The binder in this story covered a stretch of holo-[acyl-carrier-protein] synthase from Malacoplasma iowae that was partly oily and partly charged. Aromatic and aliphatic side chains from the target's helices lay among several lysines and an arginine, with a short piece of strand and a polar loop nearby. The binder was a helical miniprotein of 92 residues. All structures and binding effects described here were computed, and would need confirming by experiment.

Target sequence: MKYTCGVDIVLNDRFKTYDIKKVKFILTENEYLEYLKKDDLYKPIFLAGRWAAKEAIFKAISKSSNKTISKNIEIVNDNDGKPICTNINNVSVSISHEKKYTIAFAIYEHNN

Starting binder sequence: SMTEAEQKAESIKQIDKVIALMEASGDDVADFIASLKESKSDIQTGAQPFKDTLNDLMSLDIKVDYRYPDAEYAKELSKLASFAFDVVKAMN

Co-folded model of the target and the binder:
Amino acid sequence: MKYTCGVDIVLNDRFKTYDIKKVKFILTENEYLEYLKKDDLYKPIFLAGRWAAKEAIFKAISKSSNKTISKNIEIVNDNDGKPICTNINNVSVSISHEKKYTIAFAIYEHNN
Amino acid sequence: SMTEAEQKAESIKQIDKVIALMEASGDDVADFIASLKESKSDIQTGAQPFKDTLNDLMSLDIKVDYRYPDAEYAKELSKLASFAFDVVKAMN
Repeated sequence: MKYTCGVDIVLNDRFKTYDIKKVKFILTENEYLEYLKKDDLYKPIFLAGRWAAKEAIFKAISKSSNKTISKNIEIVNDNDGKPICTNINNVSVSISHEKKYTIAFAIYEHNN
Repeated sequence: SMTEAEQKAESIKQIDKVIALMEASGDDVADFIASLKESKSDIQTGAQPFKDTLNDLMSLDIKVDYRYPDAEYAKELSKLASFAFDVVKAMN
């Protein structure tokens, strides 16, 4: 059983001024609906969390960091508030926030 | 109103502009330049669907904007990414 991992850290404030095209590129439709429900103070933090998580997942699965973060990576919170990647098997992700920063960590399990 | 051939030509023109600005900057952007050159080549050769290259450009824009938000090349890349977004949206 083989695991690879990825990590990404971002500054929340970088996401305060993203225009709607950047937001809609980063987020799936379901994530965008959730984003719209967030208070204005939390919107940049939510966006930072989704971006960082998708970057971490991409790094865990792929060697190249310059290819597309696909809108096909979808992260939805479960009933306990835990982030779940809904559309890639064998991926676990965790998101943490501290003051100005958001960090995401992903583990990909290589099954044969 | 733009054909796909015109969209590809416009994308290449804007990619070249961003590369030139990055090369002139003296910043540590060699990996970004390599990504842009790969995108240009993909458009020219058809190595992947045009939509996928446009998505790559939008992803790169976020990375460059995060690192160098005030650079002229970051602002020009964001204009290219806005164009790419509109082209992809029209495909749907």

The binder's second helix reached the target loop around N66 and K67, its third ran across target residues F25, W51, Y18 and R14, and its fourth lay beside the target's K21, K22 and K24. Each mutant was built on the best design so far, called the working design, and compared with it. Replacements always refer to binder positions.

## D42G/S82A

The binder's D42, in the second helix, only grazed the target's K67, while S82, in the fourth, formed a hydrogen bond with the target's K21. This mutant came out behind in the prediction.

G42 had no lasting contact, and A82, lacking a hydroxyl, merely brushed K21. The lost hydrogen bond may have mattered, as may glycine's tendency to loosen a helix, but the two replacements were not tested separately.

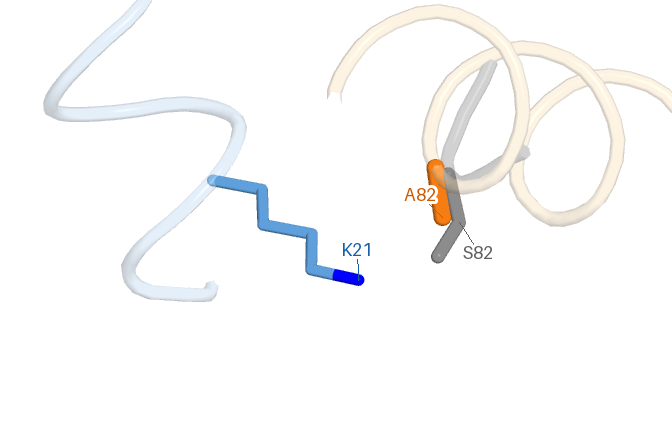
S82A beside the target's K21, with the old side chain in gray, the new one in orange and the target in blue. Only one of the repeated predictions is pictured each time, with dashes for its possible hydrogen bonds; the description keeps to bonds found in a majority of the models.

## D61S

D61, in the binder's third helix, made a salt bridge with the target's K22. Replacing it with serine left predicted binding about where it was, and the starting sequence remained the working design.

S61 made no consistent contact, but the binder's D65 took up a salt bridge with K22, which may have compensated. Elsewhere, binder S78 lost its hydrogen bond to K22, and A81 settled against the target's F25 as S59 left it.

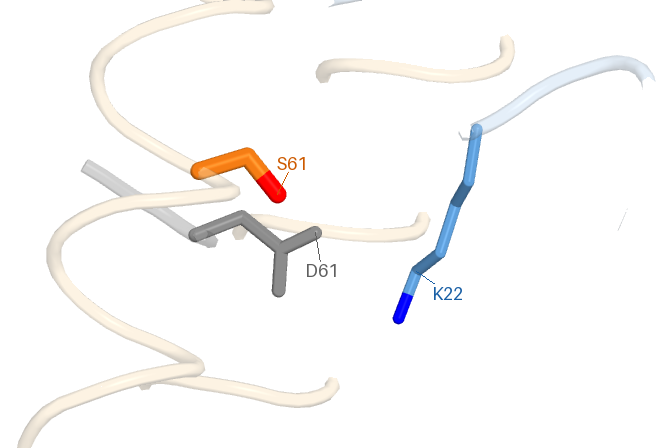
D61S and the target's K22.

## Y66W/D86I

The binder's Y66, late in the third helix, rested against target V10 and R14 and hydrogen bonded to the backbone of L11, while its own backbone bonded to R14. D86, in the fourth helix, formed a salt bridge with target K21. Together, the replacements were predicted to diminish binding sharply.

No reliable bound arrangement emerged, so there were no new contacts to read. Tryptophan may have been too bulky beside the strand, and isoleucine could not pair with a lysine's charge. Either could have been responsible.

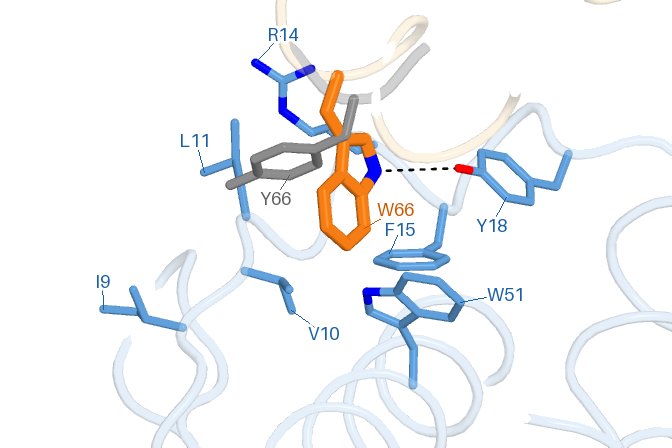
Y66W among target residues I9, V10, L11, R14, F15, Y18 and W51.

## D61S/I62Q

Here the serine at 61, again removing a salt bridge to target K22, was paired with a change next door. The binder's I62 nestled against target Y18, I26 and W51. The mutant fell far behind in the prediction.

The binder could not be placed on the target with confidence. Since D61S alone had made little difference, suspicion fell on I62Q, which probably put a polar amide where the target offered mostly hydrophobic surface.

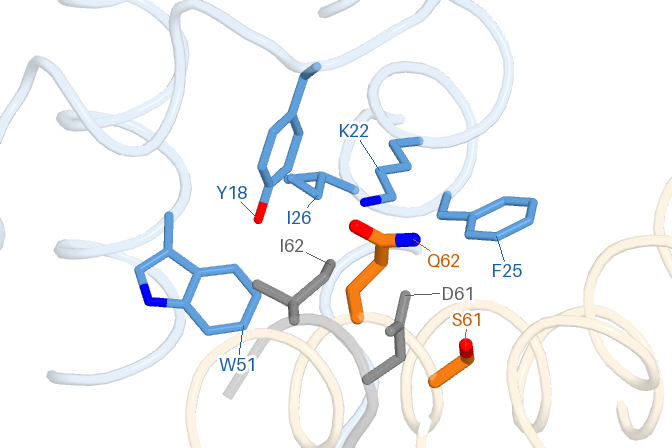
I62Q and D61S with target residues Y18, K22, F25, I26 and W51.

## P69D

P69 sat in the loop after the binder's third helix and leaned on the target's R14. An aspartate there was predicted to diminish binding.

D69 kept the contact with R14 and added a salt bridge to it, so the contacts did not explain the result. Perhaps proline's rigid ring held the loop in a useful shape, worth more than an exposed charge pair.

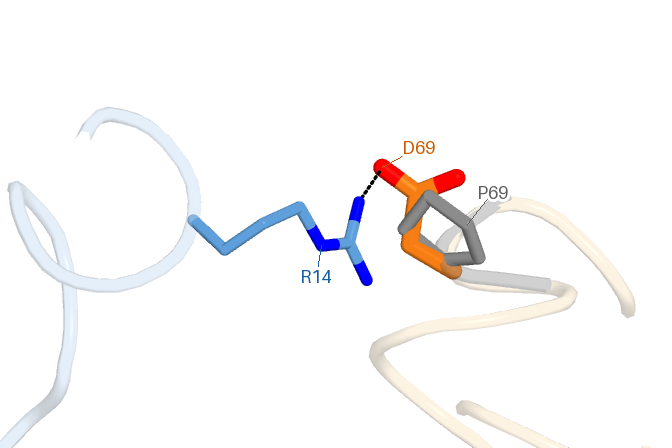
P69D next to the target's R14.

## E38Y/S82D

In the binder's second helix, E38 lay along the target's K67 and formed a salt bridge with it. S82 supplied its hydrogen bond to target K21. With both replaced, the prediction put the mutant behind the working design.

Y38 gave up K67 and only skimmed target N66. D82 still touched K21, but it also came close to the target's D19. An acid might have seemed a natural partner for the lysine, yet repulsion from that neighbour probably counted against it, as could the lost bridge at 38.

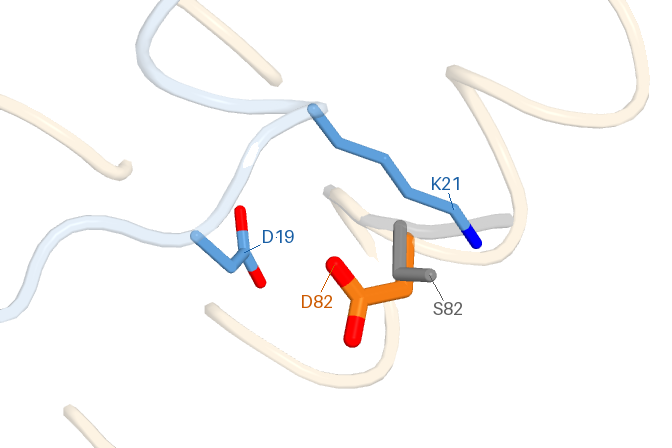
S82D with the target's D19 and K21.

## M58Y

The binder's M58, in the third helix, lay against the ring of the target's F25. Tyrosine in its place was predicted to diminish binding severely.

The modelling gave no trustworthy complex. Two aromatic rings can pack well, but they need room and the right angle, and a stiff tyrosine probably could not fit where flexible methionine had.

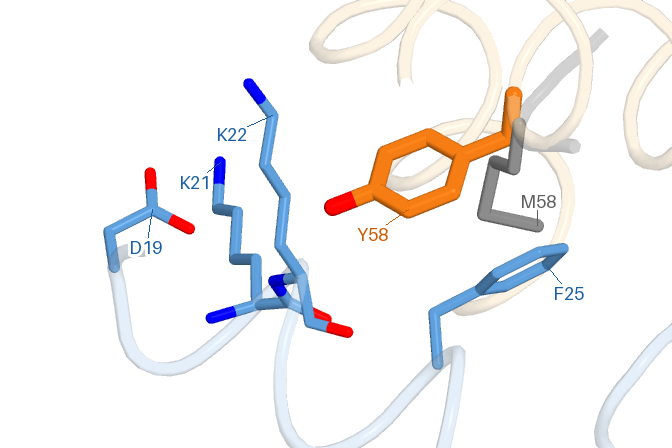
M58Y near target residues D19, K21, K22 and F25.

## D61N/S82D

These replacements addressed neighbouring target lysines: the binder's D61 had its salt bridge with K22, and S82 its hydrogen bond with K21. The pair came out behind in the prediction.

Uncharged N61 hardly reached K22, and D82 again touched K21 while sitting near the like charge of target D19. Because losing the acid at 61 had been tolerated with serine, D82 was the likelier cause, though it was never tried alone.

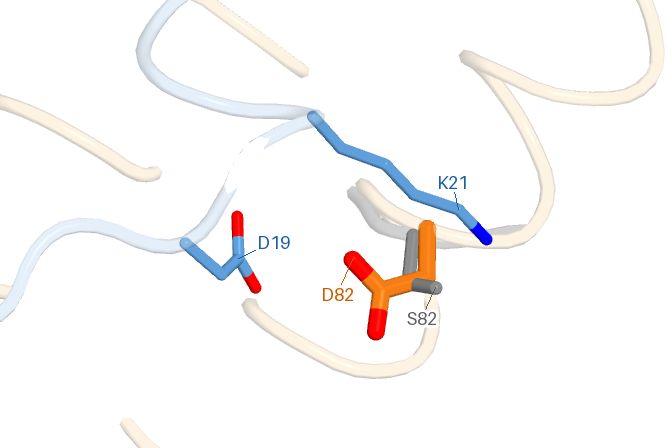
S82D shown alongside target residues D19 and K21.

## S35R

S35, in the binder's second helix, touched the target's N66 and hydrogen bonded to it. Arginine made no real difference to predicted binding and was not kept.

R35 had only glancing contact with target S65, N66 and T68. The original hydrogen bond therefore seemed to contribute little, and the longer side chain found nothing firm to replace it.

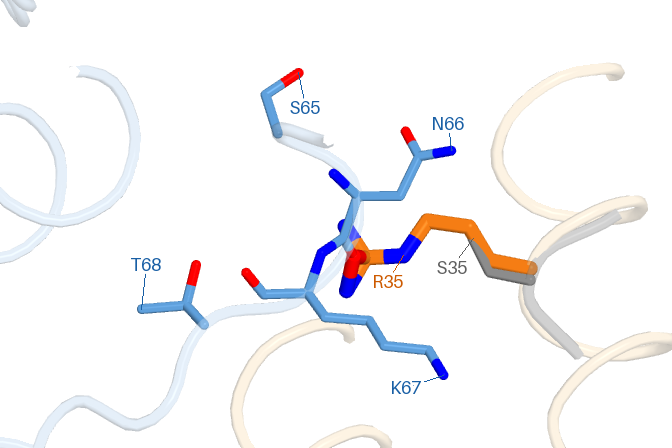
S35R beside target residues S65, N66, K67 and T68.

## I62T/P69G

The binder's I62 was lodged against target Y18, I26 and W51, and P69 against R14. Making both smaller was predicted to diminish binding.

T62 still met I26 and W51, touched K22 and made a backbone hydrogen bond to Y18, while G69 lost steady contact with the target. Binder D65 gained contacts with Y18 and K22, and F32 with target N66, but these did not make up the difference. Less hydrophobic bulk at 62 and a floppier loop were both plausible costs.

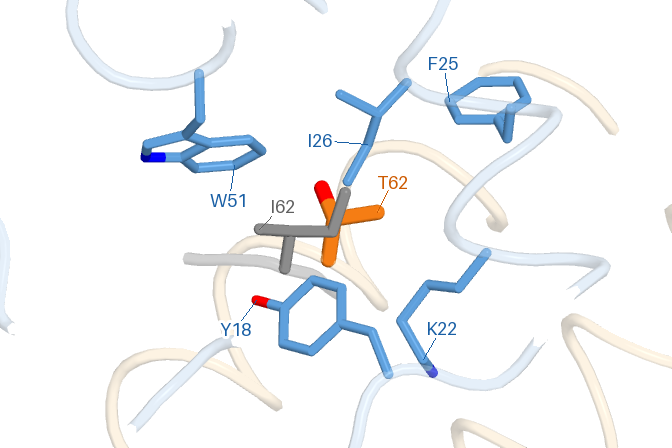
I62T with target residues Y18, K22, F25, I26 and W51.

## N55Q/I62F

This mutant enlarged two side chains in the binder's third helix: N55, which lay against target F25, and I62, which met Y18, I26 and W51. It came out far behind in the prediction.

Q55 only brushed target F25, S70 and K71. F62 kept the old partners and reached F15 and K22 as well. Meanwhile, binder S59 lost F25, F85 gained it, and S78 lost its bond to K22. The ring may have forced the helices into a poorer fit despite its wider reach, although N55Q could have shared the blame.

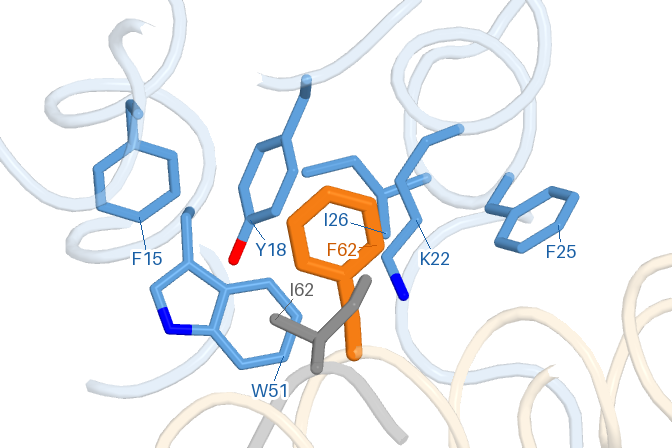
I62F among target residues F15, Y18, K22, F25, I26 and W51.

## N55D

Next the binder's N55, beside target F25, was changed alone to an acid of similar shape. The prediction was essentially level, so the starting sequence was still the working design.

D55 rested against target T68 instead of F25. It seemed to have traded one modest contact for another, and its charge found no salt bridge.

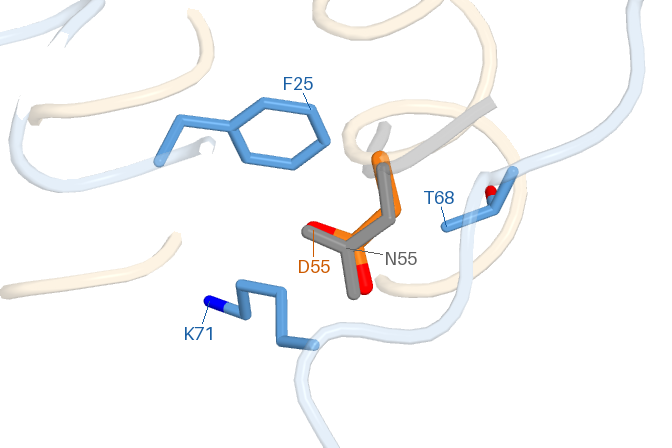
N55D with the target's F25, T68 and K71.

## M58Q

The binder's M58, whose partner was target F25, was replaced with glutamine. This was predicted to boost binding, and the mutant became the working design.

Q58 lay against F25 just as methionine had, so its contacts offered no clear explanation. Unlike tyrosine, glutamine is slender and flexible, and its polar tip may have suited a spot near water and the target's lysines.

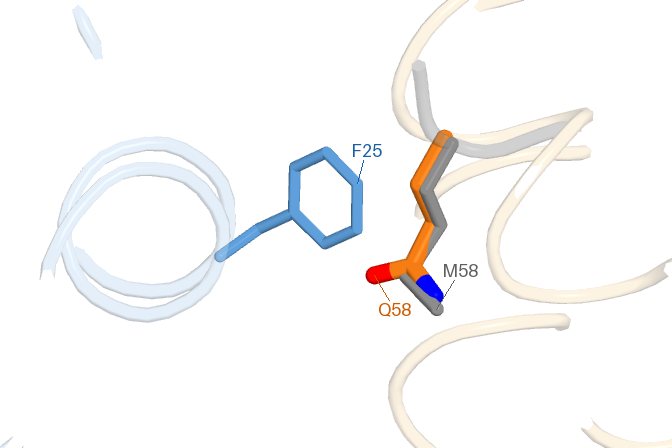
M58Q against the target's F25.

## Y66Q/K89E

In the new working design, the binder's Y66 touched target V10, L11 and R14 and hydrogen bonded to the L11 backbone. K89, in the fourth helix, had no regular partner on the target. The double mutant came out far ahead in the prediction, and both replacements were carried forward with M58Q.

Q66 preserved the L11 hydrogen bond and the contacts with V10 and R14, though binder D65 lost its backbone bond to R14. E89 made no stable contact either. Glutamine may have done the tyrosine's job with less bulk, while the charge reversal may have helped from a distance on this lysine-rich surface. Their shares of the gain could not be separated.

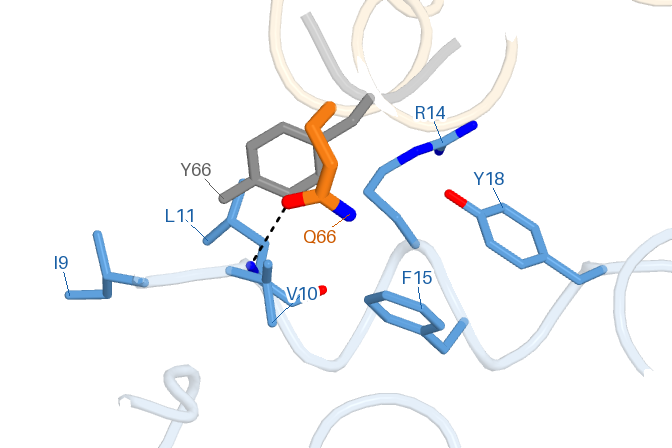
Y66Q with target residues I9, V10, L11, R14, F15 and Y18.

## I62L

The binder's I62 now contacted target Y18, F25, I26 and W51. Its isomer leucine was predicted to diminish binding, and was dropped.

L62 kept all those partners and added K22, but its neighbours shifted. Binder K63 exchanged a salt bridge with target E55 for a hydrogen bond to the backbone of target S65, and Q66 moved its bond from the L11 backbone to that of I9. Apparently the branching of the side chain mattered, perhaps by setting how the whole helix sat.

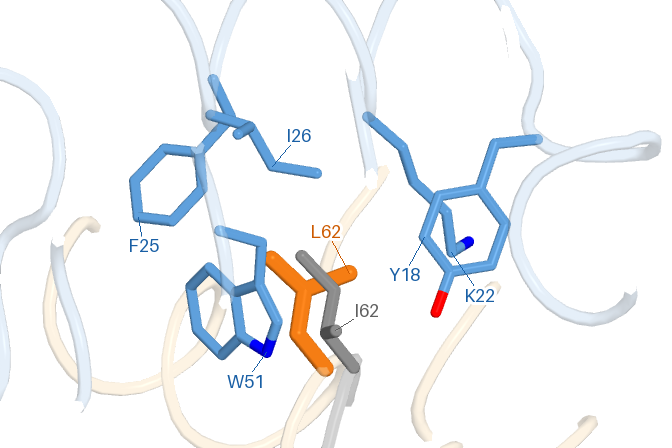
I62L with target residues Y18, K22, F25, I26 and W51.

## Q58M/S59G

The binder's Q58 touched target F25, and S59 touched both F25 and T68. Restoring methionine while trimming the serine to glycine left predicted binding roughly unchanged, and neither replacement was kept.

M58 lay against F25 again, G59 only grazed target F25, W51 and T68, and binder K63 gained a hydrogen bond to the target's K67 backbone. Glutamine's earlier advantage may have depended on its surroundings, or the glycine may have offset its loss.

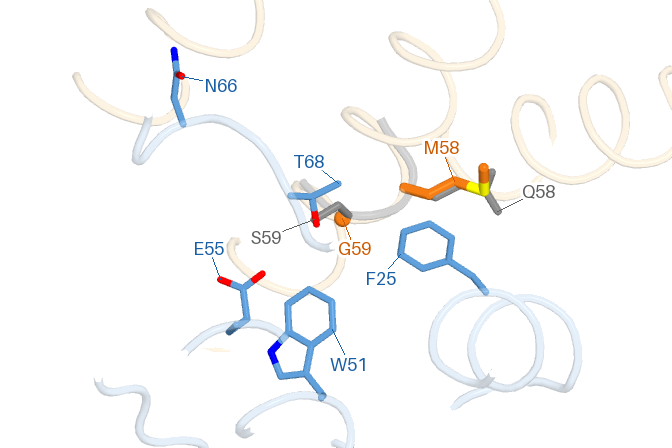
S59G and Q58M near target residues F25, W51, E55, N66 and T68.

## What the target asked of a binder

The best design overall was M58Q/Y66Q/K89E, which came out far ahead of the start in the prediction and had a confidently modelled interface.

Final binder sequence: SMTEAEQKAESIKQIDKVIALMEASGDDVADFIASLKESKSDIQTGAQPFKDTLNDLQSLDIKVDQRYPDAEYAKELSKLASFAFDVVEAMN

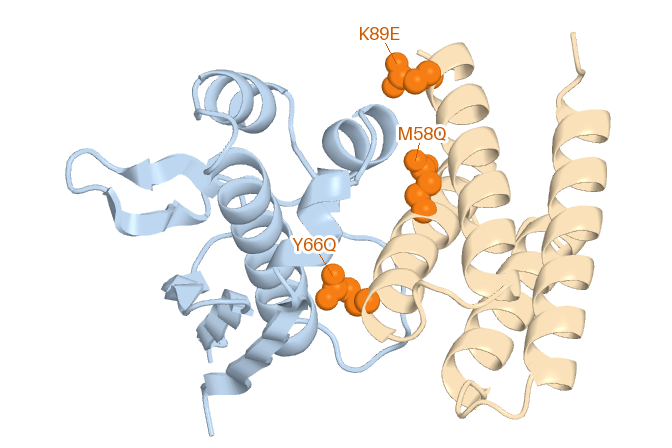
The final complex, with the target in pale blue, the binder in pale orange and the side chains that differ from the start as orange spheres.

The predictions favored an interface centred on the binder's third helix, with isoleucine at 62 against target Y18, F25, I26 and W51. Every mutant that changed it fell behind, although only leucine was tried alone. At 58 they favored a slender, flexible side chain beside F25, either glutamine or methionine. At 66 the preferred design had glutamine bonding to the target's L11 backbone, accompanied by glutamate at 89.

Around that centre, the favored design met the target's charges with opposite ones: binder E38, D42 and D56 with K67, D61 with K22, D65 with R14, D86 with K21, and K63 with E55. It also kept proline at 69 against R14, serine at 82 bonded to K21, and F85 against K21 and K24. Positions 35, 55 and 61 each tolerated a replacement.

The predictions argued against tyrosine at 58 and aspartate at 69 and, less certainly, against a larger ring at 66, an aromatic or polar residue at 62, and an acid at 82 near the target's D19. On this surface, they often preferred a well-fitting side chain to one that simply added a contact.